A nanobody against a translation elongation factor-like protein from Candidatus Ryanbacteria

The binder covered a patch of short strands and adjoining loops on the target, a translation elongation factor-like protein from Candidatus Ryanbacteria, of which the sequence here may be a single domain. The patch combined small and branched aliphatic side chains, accessible backbone and several charged residues. All structures and binding effects described here were predicted by computation, and none was measured.

Target sequence: MEEKEIGTVTHYYNRAGVAVIKLADSIHIGDLVKFKKGSGDVEQAVVSLQIDHQNIPSAQRGAEVAMKVSEHVKPGTRITRLA

Starting nanobody: QVQLVESGGGSVQAGGSLRLSCVASGDTFNIELMGWFRQAPGKEREGVAALNIGDGIIYYADSVKGRFTVSLDNAKNTVYLQMNSLKPEDTALYYCAAIVLSRGASGRLYQVRYWGQGTQVTVSA

Predicted structure:
């Protein structure tokens, strides 16, 4: 699959299983994304997406978004969108 | 595995309505999200509407908000897209998609996206 870098993790909330991502490109509900970890990439779908605690269908570059993530991801982790 | 079969496409005049259906079969217990995407000639595929099965939250693209409605019939494993006030700009091949939770060889959970075959919607001026 083709990958496009779309952002970087800035925070992770362990109890909630939520990552905060600073976007360098757009993201939408239903996108497939990959977190680029040294131990092996984590693939998942965007099935939740929030800005300022409000559910949103998409966000543009420059925004910080929150999403549920399947595994721990540390700040600095790069995120790509799969085509 | 999950299979998705769309129906309900066709030709209508601007201002008309269509109702698309997408029937899911196979391992439907693991579906987390169902949604509709569309692709017009010469354009990128775009998301139209989606329903998160776990929390019931429905997402709409701004271009269809107020005109399109997503609904789910759990008993039939069928998601619907009611399209009202159709415009020529809505002309596209409409795909159903599902996000399905799977377990990999390591025991990790991951998501897989499945697509239907698509159903054509054509809106004339």
């Amino acid at each position: 699959m083709e990958e496009k870098e779309i952002g970087t993790v800035t925070h992770y909330y362990n109890r909630a299983g939520v990552a905060v991502i600073k976007l360098a490109d757009s993201i939408h509900i239903g996108d497939l994304v990959k977190f680029k970890k040294g131990s092996g990439d984590v693939e998942q779908a965007v099935v939740s997406l929030q800005i300022d605690h409000q559910n949103i269908p998409s966000a543009q570059r420059g925004a910080e978004v929150a999403m549920k993530v399947s595994e721990h991801v540390k700040p600095g982790t790069r995120i790509t969108r799969l085509a | 595995q999950v299979q998705l079969v769309e129906s309900g496409g066709g030709s209508v005049q601007a201002g008309g309505s269509l109702r698309l259906s997408c029937v899911a079969s196979g391992d439907t217990f693991n579906i987390e999200l169902m949604g509709w995407f569309r692709q017009a000639p010469g354009k990128e595929r775009e998301g139209v509407a989606a329903l998160n099965i776990g929390d019931g939250i429905i997402y709409y693209a701004d271009s269809v908000k107020g005109r399109f409605t997503v609904s789910l019939d759990n008993a039939k494993n069928t998601v619907y897209l009611q399209m009202n006030s159709l415009k020529p700009e809505d002309t596209a091949l409409y795909y159903c998609a599902a996000i399905v939770l799977s377990r990999g060889a390591s025991g990790r959970l991951y998501q897989v996206r499945y697509w239907g075959q698509g159903t054509q919607v054509t809106v004339s001026a």

Residues are numbered sequentially along each chain, without an antibody numbering scheme. In the starting model, the binder's L33 in CDR1 lay against target I29 and V47. In CDR2, N52 hydrogen-bonded to the backbone of target V47, I57 touched target N55, and Y59 lay across target I29, N55, I56 and P57. In CDR3, I99 and Q111 met target A45, R108 formed a salt bridge with target E71, and R113 reached target G30 and L32. Every change below was made in the binder and compared with the parent, meaning the best design up to that point.

With R113P in CDR3, the binder was predicted to bind the target far less strongly. The arginine had hydrogen-bonded to the backbone of target G30 and rested against target L32, whereas the proline variant had no reliable docked structure. Proline has neither the reach nor a hydrogen-bond donor, and it restricts its own backbone, so any of these could have contributed. The starting design remained the parent.

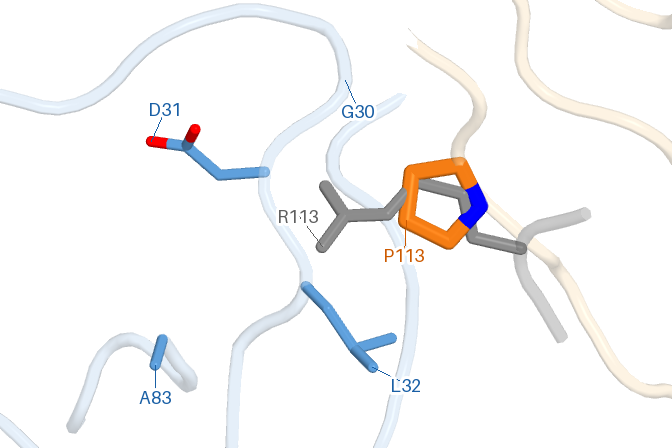
R113P is shown with target G30, D31, L32 and A83, with the old side chain in gray, the new one in orange and the target's residues in blue. Only one of the repeated predictions is pictured each time, with dashes for its possible hydrogen bonds; the description keeps to bonds found in a majority of the models.

For L109E, also in CDR3, predicted binding held about level. Neither leucine nor glutamate kept up a contact with the target, which probably explains why exchanging a hydrophobic side chain for a charged one mattered so little. The change was not kept.

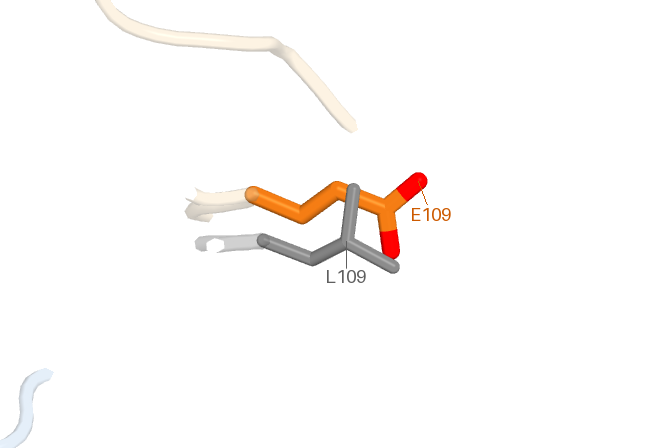
L109E is shown with no target residue near enough to be drawn.

In predicted binding, the G104R variant was improved. Glycine at this CDR3 position had made no lasting contact, while arginine formed a salt bridge with target E43 on one of the strands. The binder's R108 also gained a hydrogen bond to the backbone of target D41. A long, positively charged side chain appeared to suit this spot because it could reach an acid that glycine could not. This variant became the parent.

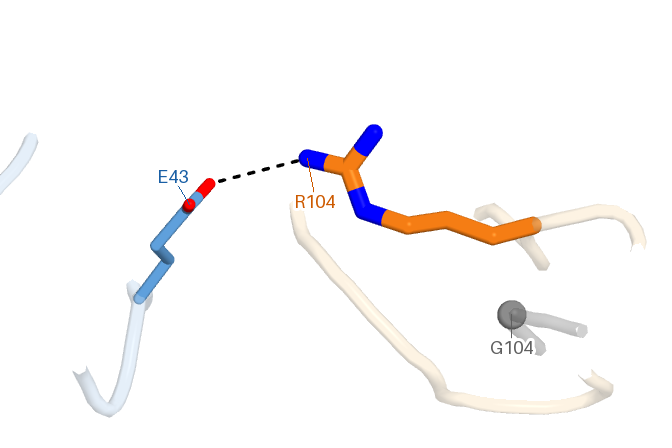
G104R is shown with target E43.

Swapping in L109Y left a far weaker binder in the prediction. The leucine in CDR3 had no persistent contact to lose, yet with tyrosine the complex could not be modelled with confidence. The contacts did not explain the result, and the change was dropped.

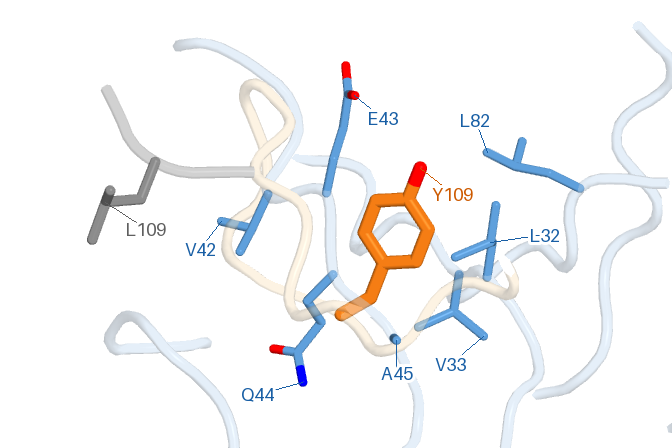
L109Y is shown with the variant laid onto the earlier design's pose, near target L32, V33, V42, E43, Q44, A45 and L82.

The computed effect of L33K, in CDR1, was strongly unfavorable. Leucine had nestled against target I29 and V47, and the lysine variant found no dependable placement. Both target side chains are hydrophobic, so the likely cost was that of burying a charge where nothing could pair with it. The parent kept its leucine.

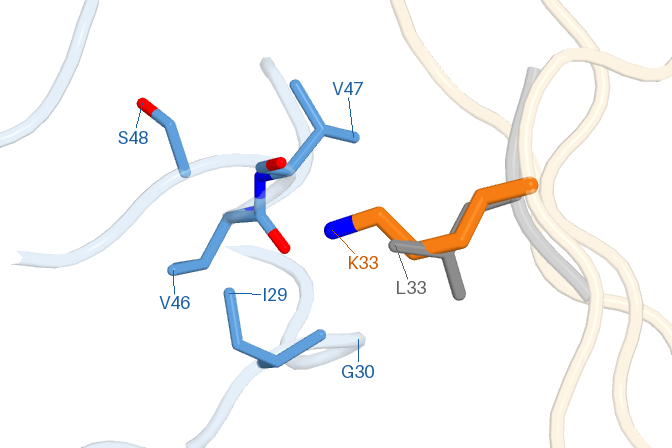
L33K is shown with the variant laid onto the earlier design's pose, near target I29, G30, V46, V47 and S48.

R104G and Q111Y were made together in CDR3, and predicted affinity worsened greatly. Returning to glycine removed the salt bridge with target E43. Tyrosine still lay against target Q44 and A45, as glutamine had, but lost the hydrogen bond to the A45 backbone, and the binder shifted on the target. Glycine at 104 had been only moderately worse than arginine before, which suggested that the tyrosine added to the damage, perhaps because a bulky ring could not bond to the strand as an amide did. Neither change was kept.

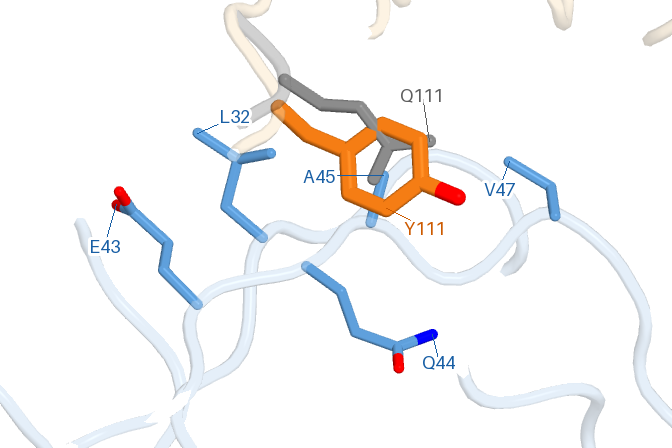
Q111Y is shown with target L32, E43, Q44, A45 and V47.

When R113T was introduced into CDR3, the binder was expected to bind much less strongly. Threonine only grazed target L32 and lacked the arginine's hydrogen bond to the G30 backbone. The binder moved, so that its Y59 lost target N55 and I56 and its R104 lost target E43. Its L33 and A50 gained contacts with target G30 and I29 respectively, but its E44 came close to the like-charged target E2. Together with the proline result, this suggested that the reach and hydrogen bonding of R113 helped hold the whole binder in position. The arginine stayed.

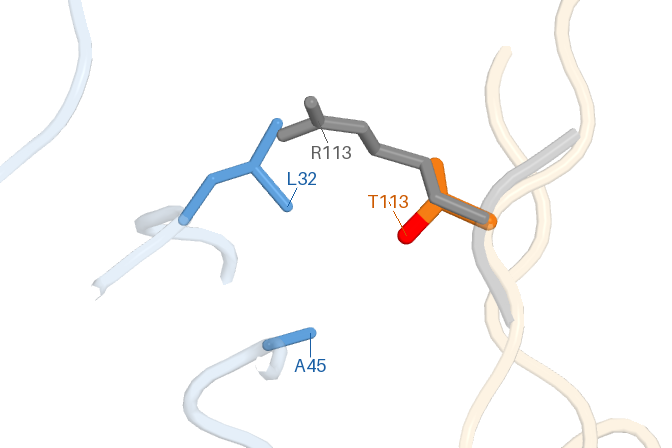
R113T is shown with the old binder laid onto the new pose, near target L32 and A45.

With Y59K in CDR2, modelled binding worsened sharply. The tyrosine had spread across target I29 and the loop residues N55, I56 and P57, and no trustworthy complex emerged with lysine. A broad ring can cover such a largely nonpolar surface, which a thin, flexible, charged chain probably could not. The change was discarded.

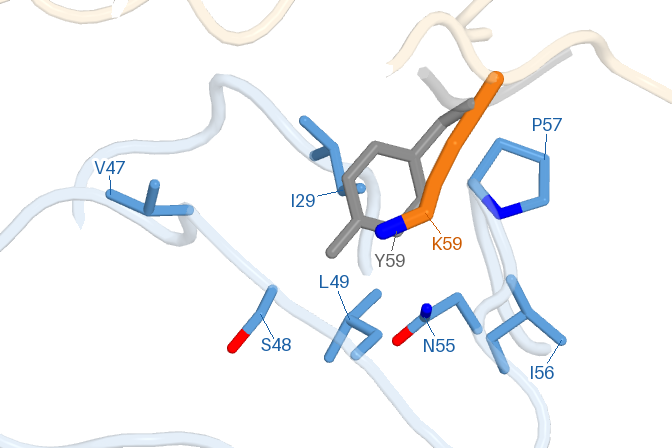
Y59K is shown with target I29, V47, S48, L49, N55, I56 and P57.

The I57T variant, another CDR2 change, was impaired in predicted binding. Threonine touched target N55 just as isoleucine had. Elsewhere the binder's R113 gained a salt bridge with target D31, while its R108 lost the hydrogen bond to the D41 backbone. The smaller, more polar side chain may have covered N55 less well, but the contacts offered no clear cause. Isoleucine was retained.

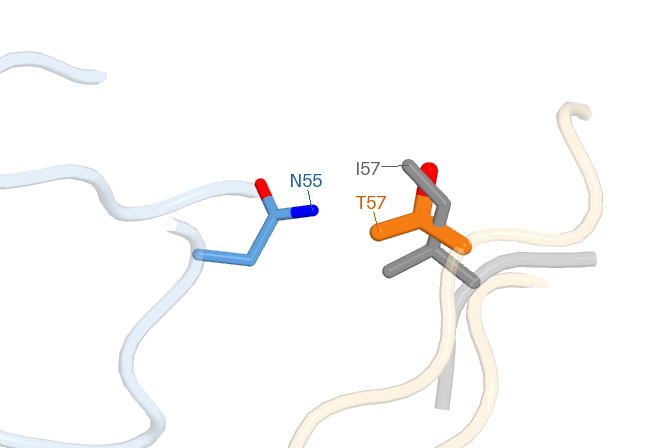
I57T is shown with target N55.

Putting in A50P at the start of CDR2 produced a much stronger predicted binder. Alanine had only brushed target I29, whereas the proline ring sat snugly against it. The extra nonpolar carbons plausibly filled a gap beside this isoleucine, and the stiffer backbone may also have helped. This variant became the parent, now carrying both G104R and A50P.

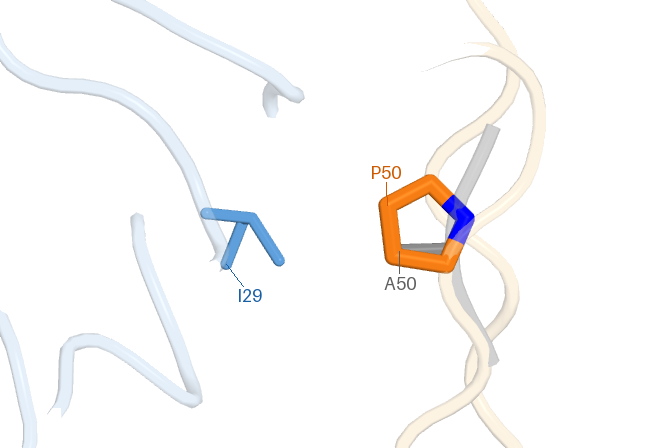
A50P is shown with target I29.

Y59K was tried on this new parent, and its computed effect was strongly unfavorable. As before, the tyrosine's contacts with target I29, N55, I56 and P57 gave way to a complex that could not be placed reliably. Better packing at binder position 50 evidently did not make up for the missing ring, and tyrosine stayed.

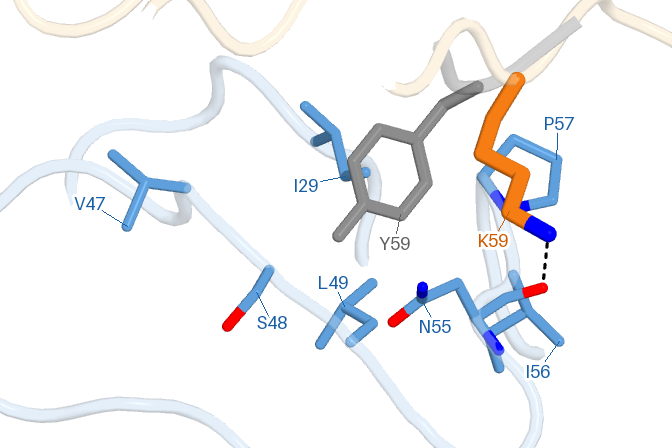
Y59K in the parent carrying P50 is shown with target I29, V47, S48, L49, N55, I56 and P57.

After P50E in CDR2, predicted affinity fell steeply. Proline had rested on target I29, and glutamate gave no credible binding arrangement. With alanine workable, proline much better and glutamate much worse, the site appeared to call for a compact nonpolar residue and to resist a carboxylate beside the isoleucine. The parent kept its proline.

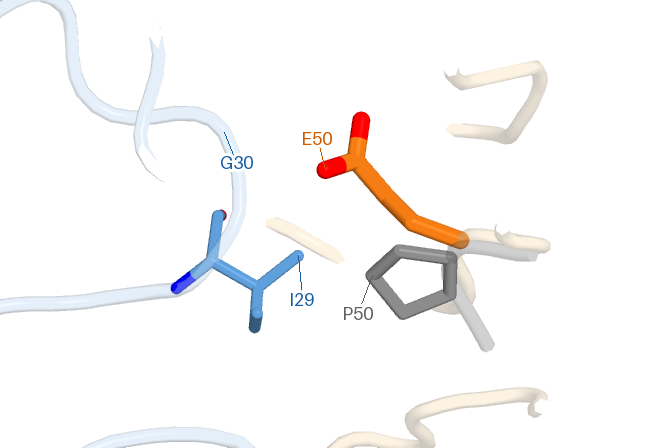
P50E is shown with target I29 and G30.

Edited with both E32Q in CDR1 and Q111N in CDR3, the binder was predicted to bind more strongly. Binder position 32 had no stable target contact with either side chain. Asparagine at 111 preserved glutamine's contacts with target Q44 and A45, including the hydrogen bond to the A45 backbone, and the neighboring binder residue Y110 now lay against target E43. The shorter amide may have drawn the loop closer, or removing a negative charge may have helped near a partly acidic surface. Neither change was tested alone, so the gain could not be assigned to either. Both were carried into the new parent.

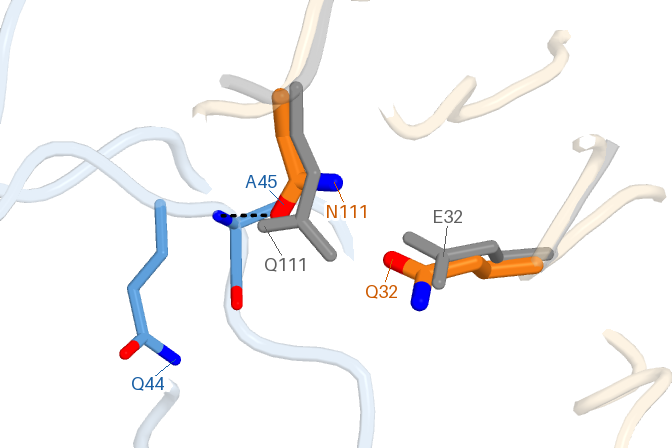
Q111N and E32Q are shown with target Q44 and A45.

In the case of L109D, computed binding stayed about the same. In this parent the CDR3 leucine made only glancing contact with target E43, and so did the aspartate. The new acid was probably too peripheral to be repelled much, in keeping with the earlier glutamate result. The parent was unchanged.

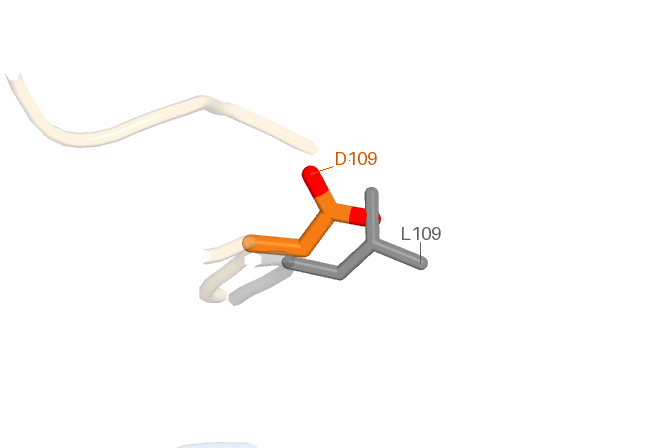
L109D is shown with no target residue within drawing range.

By prediction, the Y110N variant in CDR3 was impaired. Tyrosine had lain against target E43, and asparagine hydrogen-bonded to it instead. However, the binder's R104 lost its salt bridge with E43, and its R108 lost a hydrogen bond to the backbone of target G40, while also moving away from the like-charged target K37. The ring may have supported a loop arrangement that served both arginines, and the new hydrogen bond apparently did not repay its loss. The change was not kept.

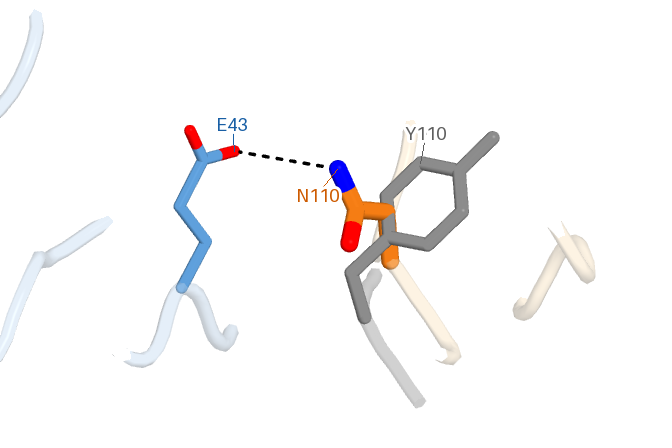
Y110N is shown with target E43.

Swapping in N52M in CDR2 together with R104P in CDR3 left a far weaker predicted binder. The asparagine had hydrogen-bonded to the backbone of target V47 and the arginine had paired with target E43, and the variant could not be docked convincingly. Methionine cannot replace an amide's hydrogen bond, and proline has no charge and may have distorted the loop. Their shares of the loss could not be separated, and both were dropped.

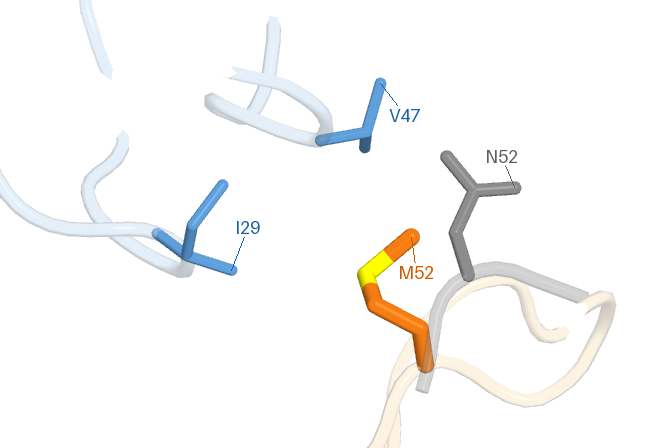
N52M is shown with target I29 and V47.

The modelled effect of L109F in CDR3 was essentially nil. Phenylalanine, like leucine, only skimmed target E43. Since this ring was tolerated, bulk alone was a poor explanation for the earlier tyrosine result, which might have reflected the hydroxyl group or the different parent. Leucine stayed.

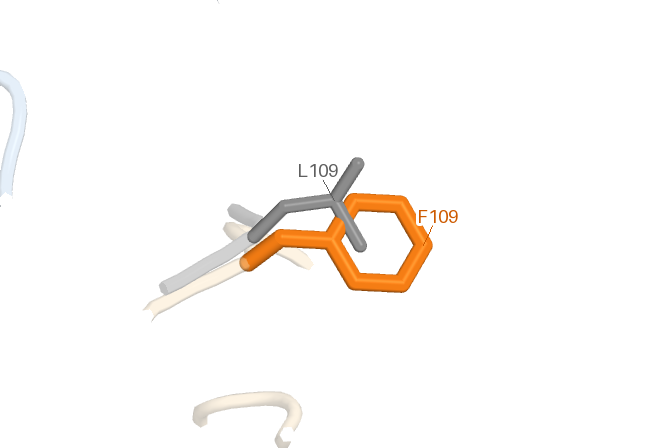
L109F is shown with no target residue close enough to appear.

The best design overall carried E32Q, A50P, G104R and Q111N. It was predicted to bind far better than the starting nanobody, and its interface was modelled with confidence.

Final nanobody: QVQLVESGGGSVQAGGSLRLSCVASGDTFNIQLMGWFRQAPGKEREGVAPLNIGDGIIYYADSVKGRFTVSLDNAKNTVYLQMNSLKPEDTALYYCAAIVLSRRASGRLYNVRYWGQGTQVTVSA

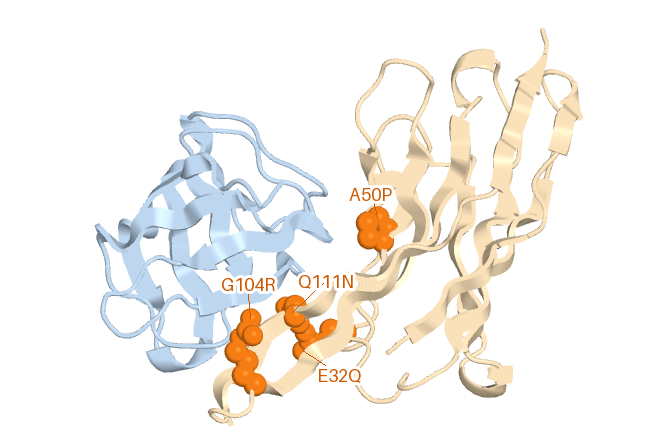
The whole final complex is shown with the target in pale blue, the binder in pale orange and the side chains that differ from the start as orange spheres.

On this target, the predictions favored nonpolar cover over target I29, V47 and the loop from N55 to P57. The binder supplied it with leucine at 33, a compact proline at 50, isoleucine at 57 and an aromatic ring at 59, with I99 against target A45 and V47. Charged replacements at 33, 50 and 59 were all heavily penalized and should be avoided, and threonine at 57 carried a smaller cost.

The predictions also favored side chains that hydrogen-bond to the target's backbone: a long arginine at binder 113 for target G30, an amide at 111 for target A45, and asparagine at 52 for target V47, although the last two were only changed alongside other residues. Proline or threonine at 113 fared badly, as did the variant with tyrosine at 111. Near the target's acids, the preferred arrangement was arginine at binder 104 paired with target E43 and tyrosine at 110 lying against the same residue. The binder's R108, never varied, reached target E71 and the backbone of G40 and D41 despite lying near target K37. Binder position 109 offered no predicted gain, tolerating both acids and phenylalanine, though tyrosine there carried a large, unexplained penalty.